Designing a minibinder for an actinomycete sensor histidine kinase

The starting design is a 71-residue minibinder with four helices, which sits against helices, strands and loops of a sensor histidine kinase from Actinomycetes. The target sequence may represent just one domain of that protein.

Target sequence: MLGLLRETGEPSVAAPQRTLSDLDELIADTRSAGTSVRSRSRGSLDTLPAVVSREGYRIVQEGLTNAARHGHGPVTVRVDVSPDGLEIELINAVARSASGGAAAPGGGRGLIGMRERVLLLGGRVTAGVDGEVWRVRVRLPIGADG

Starting binder: QHISFLDFMRRMSSEEQQRLFREAMRETGGDEDKAIDYLERYFRENGVRVSRSEVISFLGFFQFVALLQLN

This is the structural model for those sequences.
Amino acid sequence: MLGLLRETGEPSVAAPQRTLSDLDELIADTRSAGTSVRSRSRGSLDTLPAVVSREGYRIVQEGLTNAARHGHGPVTVRVDVSPDGLEIELINAVARSASGGAAAPGGGRGLIGMRERVLLLGGRVTAGVDGEVWRVRVRLPIGADG
Amino acid sequence: QHISFLDFMRRMSSEEQQRLFREAMRETGGDEDKAIDYLERYFRENGVRVSRSEVISFLGFFQFVALLQLN
């Protein structure tokens, strides 16, 4: 019963857990690393539950990492907050130029945890070709069962 | 007769595209270079005019999608 085990003696509550309030910094870092990104957010990111905001950040982060390795042309990131939830879109051209990065060493196999987290939050994903772009849309509900 | 990669992809549903991706990864043990070779051959065998960069684009996009979806 000594589950008083706070996993830390001095909690890292101030540790940087990135959320969507850090989205601008993420975009800037991605641009500095050589990836062209167009970004837009709408709605009040500050109103998101912490868990949704953190998972949203990770979804964008992973999508940008993938685009940097395998994408063509600019990545468009859209983040929309509404009373129904958080919606994230990532859009790349179905382009024919090889930019960035075939043969990224060791990449492409980190398919861990995120899928399970999206499921636990009750998320929905649609993805595929839409016109001349690859589009993925992720919707994470707010305040529902999760 | 060959069709473009984009036209071929437009004929496939999102579910069919994702299934093709999973097949390529399964058949190659998750090795990206081998998956690219597998997909290039798959598209050629289906009469698709495809570049290596288009295959890389497909692979990269669905690697990300796979992070987000069940099985």

All structures and outcomes described here are computational predictions, untested by experiment.

Binder helix 4 supplies most of the interface. Its F58, F61 and F62 gather around target W134, a strand residue to which binder S57 also hydrogen-bonds. Farther along, binder F64 and L68 lie where the target's helices meet its strands. From helix 1, binder F5, L6 and M9 cover a patch formed by target V94, V129, E132 and W134. Each mutant is compared with its parent, the best design up to that point.

1. L68F changes a helix 4 leucine that rests against target I59, M114 and V125. The mutation is predicted to be neutral, and the parent is kept. The phenylalanine retains these neighbors and reaches target V138, but binder L67 loses contact with target L111, as does binder Q69 with target V125. The site seems to have room for a ring, with gains and losses roughly cancelling.

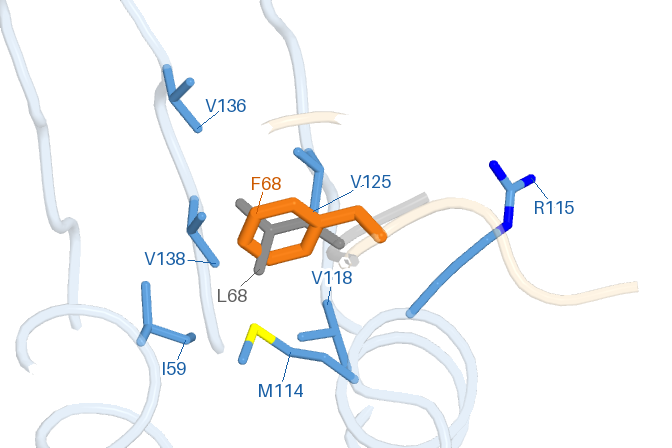
Binder mutation L68F, with the old side chain in gray, the new one in orange, and target residues including I59, M114, V125 and V138 in blue. Each close-up shows one of several predicted models, with close polar atoms joined by dashes; a bond that most other predictions lack is treated as absent in the text.

2. F61Y adds a hydroxyl to a helix 4 ring that lies on target A127, G128, W134, R135 and V136. This mutant is expected to be a weaker binder and is set aside. Its placement on the target is uncertain. One plausible cost is burying a polar group without a good hydrogen-bond partner.

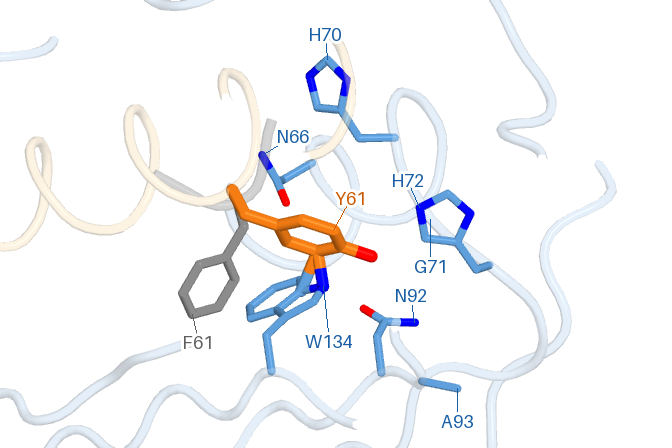
Binder mutation F61Y, shown with target N66, H70, H72, N92 and W134.

3. M9I+L70H alters a helix 1 methionine touching target V129 and W134, along with a leucine in the binder's tail touching target R115 and L119. The pair is predicted to be helpful, and the mutant becomes the parent. Binder I9 keeps the methionine's partners, while binder H70 keeps only target L119. Elsewhere, binder S57 gains a hydrogen bond to the backbone of target V94, and binder L67 leaves target L111. Isoleucine may cover the same hydrophobic patch with less flexibility to lose, but neither mutation can be credited separately.

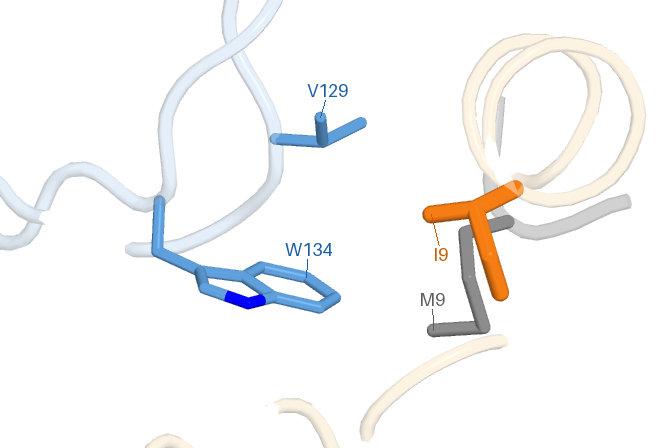
Binder mutation M9I beside target V129 and W134.

4. F58K puts lysine in place of a helix 4 phenylalanine that leans on target W134. It is predicted to destabilize the complex greatly, so F58 stays. No reliable bound arrangement emerges. The likely problem is that an aromatic partner for the tryptophan gives way to a charge that is costly to remove from water.

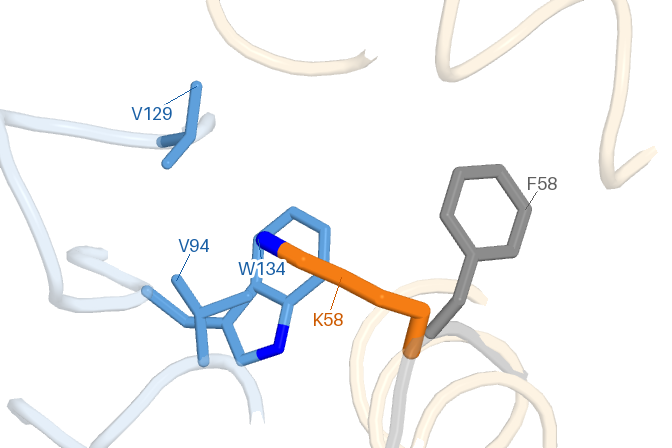
Binder mutation F58K overlaid on the parent's pose, with target V94, V129 and W134.

5. F61M replaces the binder ring that spans the target strands at A127, G128 and W134 through V136. The mutant is predicted to bind more weakly and is dropped. Its contacts cannot be assigned with confidence. Since methionine is also nonpolar, and tyrosine is also aromatic, the site appears to prefer a side chain that is both flat and fully hydrophobic.

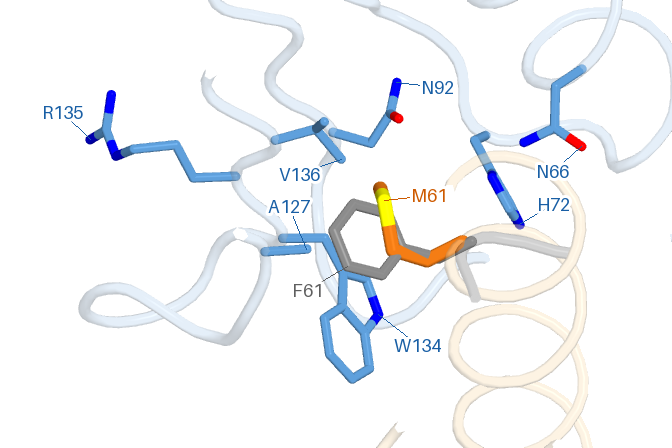
Binder mutation F61M with target A127, W134, R135 and V136.

6. S53A+F61M combines that same replacement of the strand-facing ring with a change to a helix 4 serine that only grazes target S97. Together they are predicted to be strongly deleterious, and the parent stands. Again there is no dependable pose. The drop exceeds that for F61M alone, suggesting that S53A adds a cost in this background, although the serine's marginal contact does not explain it.

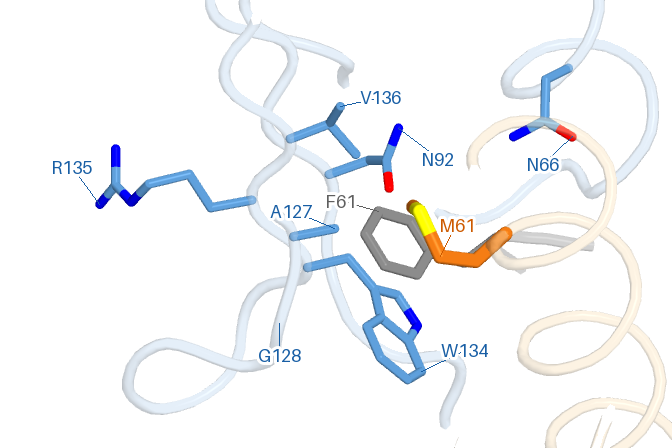
Binder mutation F61M in the S53A+F61M mutant, with target A127, G128, W134 and V136.

7. R10Y+S57H changes two hydrogen-bonding residues. Binder R10, in helix 1, bonds to the backbone of target G131, and binder S57 bonds to target W134 and the backbone of V94. A much weaker binder is expected, and neither mutation is kept. The complex is too uncertain to show new contacts. The rings may be unable to reproduce the original bonding geometry, but either mutation could be responsible.

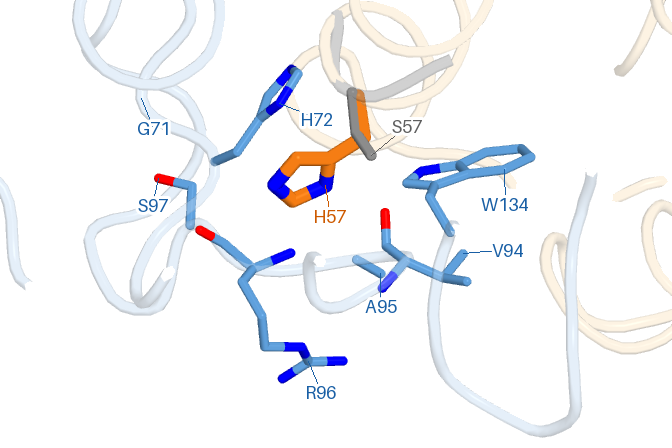
Binder mutation S57H superimposed on the parent's pose, with target H72, V94, A95 and W134.

8. I36L exchanges one branched hydrophobic residue for another in binder helix 3, at a position with no consistent target contact. The swap is predicted to be harmless, though it offers no gain and is not carried forward. Leucine makes no lasting contact either, which probably explains why so little changes.

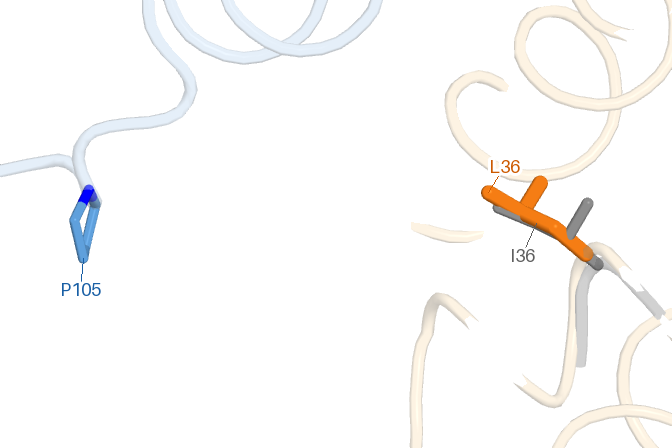
Binder mutation I36L, shown with target P105.

9. L67R introduces a charge at a helix 4 leucine that touches target E62 and shares a backbone hydrogen bond with target R115. The mutation is predicted to be harmful, so leucine remains. The arginine forms a salt bridge with target E62 and touches L111, but it also approaches the positive target R69. Binder E54 gains contact with target R96, while hydrogen bonds disappear from binder S57, Q63 and Q69 to target V94, H70 and V125, respectively. Repulsion and lost bonds plausibly outweigh the salt bridge, so a new charge has to be judged against all its neighbors.

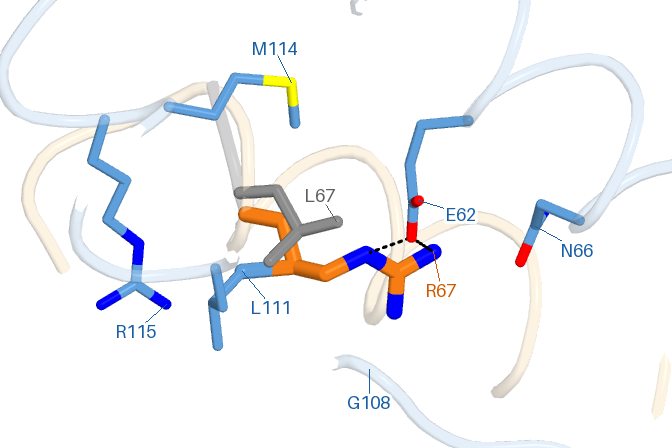
Binder mutation L67R among target E62, N66, L111 and R115.

10. L68A+H70Y shortens the binder leucine seated on target I59, M114 and V125, and enlarges the tail histidine next to target L119. This mutant is predicted to bind far more weakly and is discarded. It has no well-defined position on the target. Given that phenylalanine is tolerated at binder position 68, alanine may leave a hydrophobic hollow underfilled, though the tyrosine could contribute too.

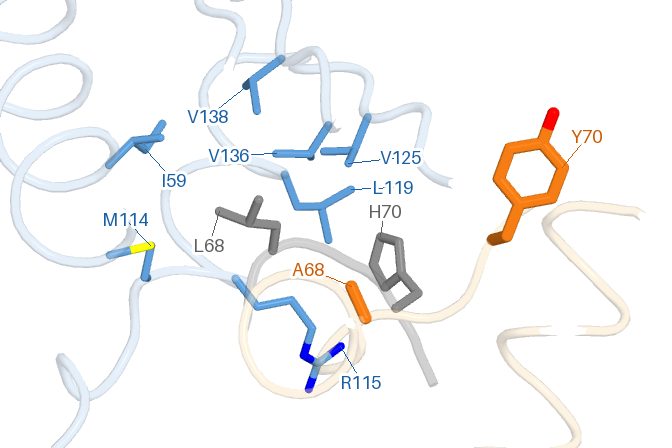
Binder mutations L68A+H70Y overlaid on the parent's pose, with target I59, M114, L119 and V125.

11. F62W enlarges a helix 4 ring that contacts target W134. The change is predicted to stabilize the complex greatly, and this mutant is the new parent. Binder W62 now lies over target A127 and G128 instead. Such small residues leave the strand's surface exposed, and a broad, flat indole probably covers it better than a phenyl ring can.

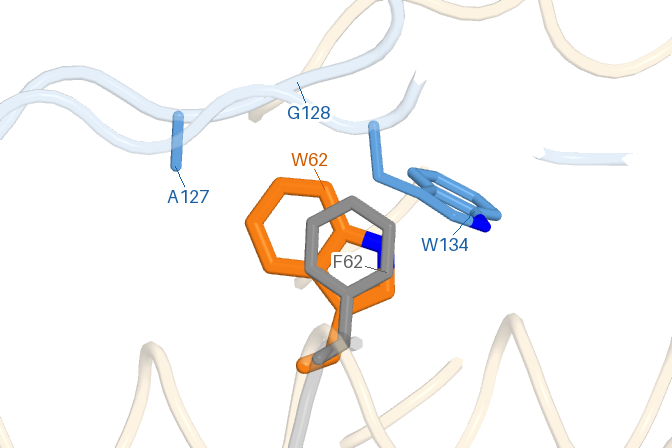
Binder mutation F62W beside target A127, G128 and W134.

12. F61L+W62V makes two adjacent binder aromatics aliphatic. In the parent both touch target A127 and G128, and F61 extends to target W134, R135 and V136. The combination is predicted to be very harmful, so both rings are retained. No trustworthy pose is available. Losing flat surface against the strands would fit the other mutants at these positions, but the share of each mutation is unknown.

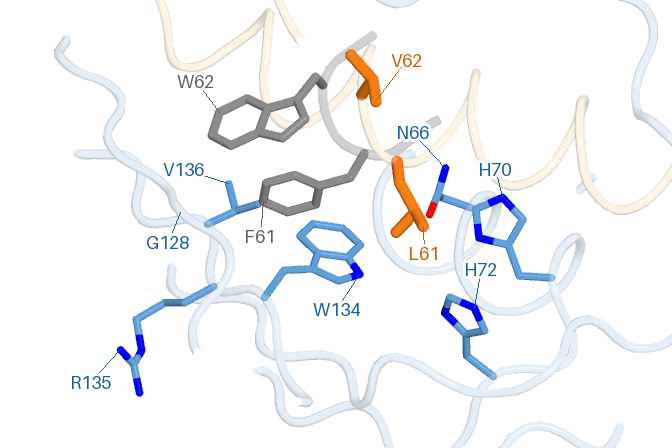
Binder mutations F61L+W62V with target G128, W134, R135 and V136.

13. S57Q lengthens the helix 4 residue that hydrogen-bonds to target W134 and the backbone of V94. It is predicted to be beneficial and is carried into the parent. Binder Q57 still bonds to target W134, now bonds to the backbone of target A93 and A95, and uses its own backbone to bond to target H72. It also nestles against target H72, V94, A95 and W134. Elsewhere, binder E32 gains a salt bridge with target R69, while binder E54 and W62 reach target A95 and W134, respectively. Glutamine's reach and its amide, which can both donate and accept hydrogen bonds, seem well suited to this exposed backbone.

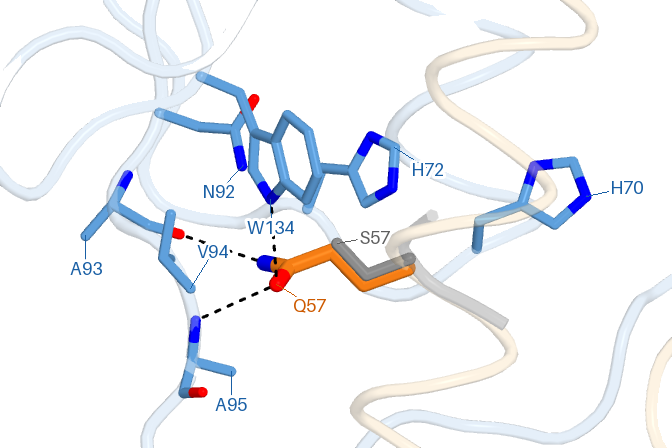
Binder mutation S57Q among target H72, A93, V94, A95 and W134.

14. L6A+E54L trims a helix 1 leucine touching target V94 and E132, and removes the charge of a helix 4 glutamate lying against target A95 and R96. The mutant is expected to be a much weaker binder and is not adopted. Binder A6 only brushes target V94, and binder L54 keeps target A95 but loses R96. Binder I9 and W62 also part from target V94 and W134, respectively, although binder R10 gains a salt bridge with target E132. Thinner hydrophobic packing, the loss of an acid near arginine, or both may account for the result.

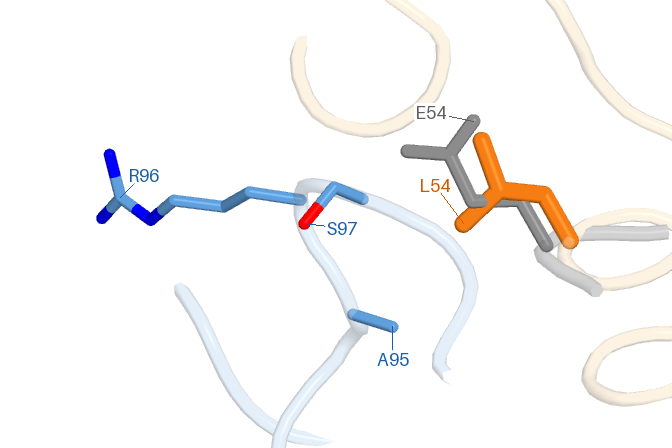
Binder mutation E54L beside target A95, R96 and S97.

15. E54R reverses the charge of the binder glutamate next to target A95 and R96. It is predicted to be strongly deleterious, leaving the parent unchanged. The binder shifts, its R54 ends up near the likewise positive target R124, and its F5, L6 and I9 all lose target V94. A positive side chain is probably unwelcome beside target R96, and the rearrangement appears to cost helix 1 part of its hold.

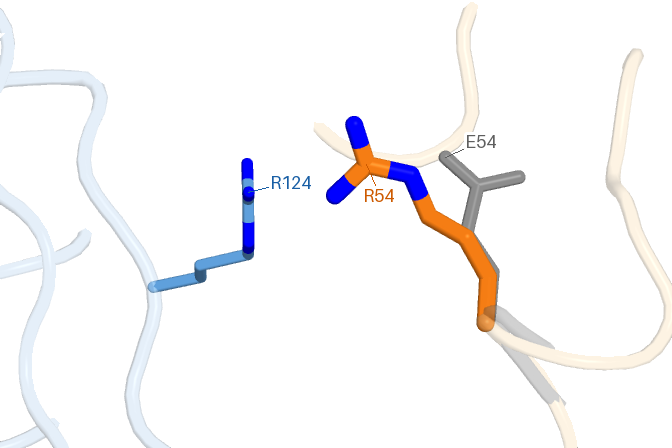
Binder mutation E54R and target R124, with the parent laid onto the mutant's pose.

16. E54Y+Q57W places aromatics at two helix 4 positions. Binder E54 touches target A95 and R96, and binder Q57 hydrogen-bonds with target H72, A93, A95 and W134. The pair is predicted to destabilize the complex severely and is rejected. New contacts cannot be read reliably. Bulky rings may crowd the target loop while removing the amide's bonds and the acid's charge, but these effects cannot be separated.

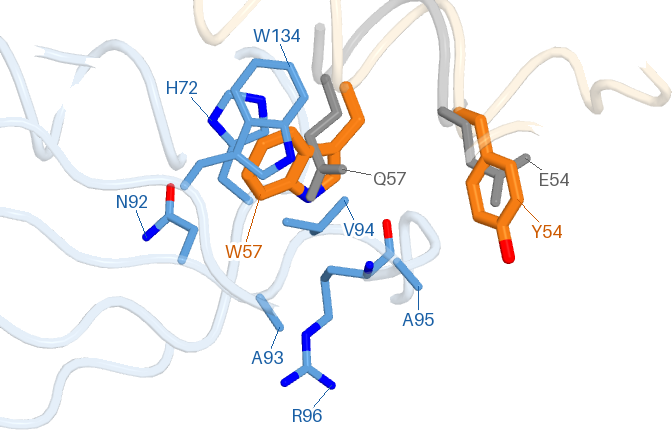
Binder mutations E54Y+Q57W with target H72, A93, A95, R96 and W134.

The best design overall is mutant 13, which carries M9I+S57Q+F62W+L70H. It is predicted to bind much more tightly than the starting design, and its interface is modelled with confidence.

Final binder: QHISFLDFIRRMSSEEQQRLFREAMRETGGDEDKAIDYLERYFRENGVRVSRSEVIQFLGFWQFVALLQHN

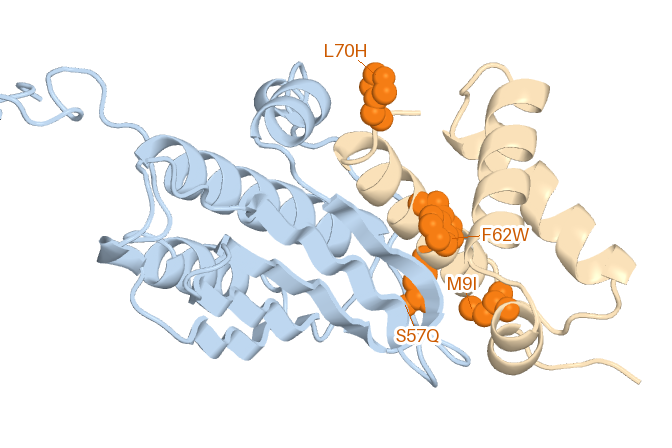
The whole final complex, with the target in pale blue, the binder in pale orange, and the side chains changed by M9I+S57Q+F62W+L70H as orange spheres.

For this target, the predictions favor an aromatic cluster on binder helix 4 covering target W134 and the neighboring strand at A127 and G128. That means phenylalanine at binder positions 58 and 61 and tryptophan at 62. They also favor glutamine at binder position 57, to reach the target backbone at A93 and A95, and glutamate at 54, beside target R96.

Hydrophobic side chains flank this center in the modelled complex. Binder F5, L6 and I9 surround target V94, while binder F64 and L68 sit between the target's helices and strands, with phenylalanine also tolerated at 68. Binder I9 and H70 are supported only as a pair.

The predictions argue against lysine at binder position 58, tyrosine or methionine at 61, and arginine at 54 or 67, where target arginines lie close. Less directly, because the evidence comes from double mutants, they also discourage shrinking binder positions 6, 62 and 68 or placing a ring at 57.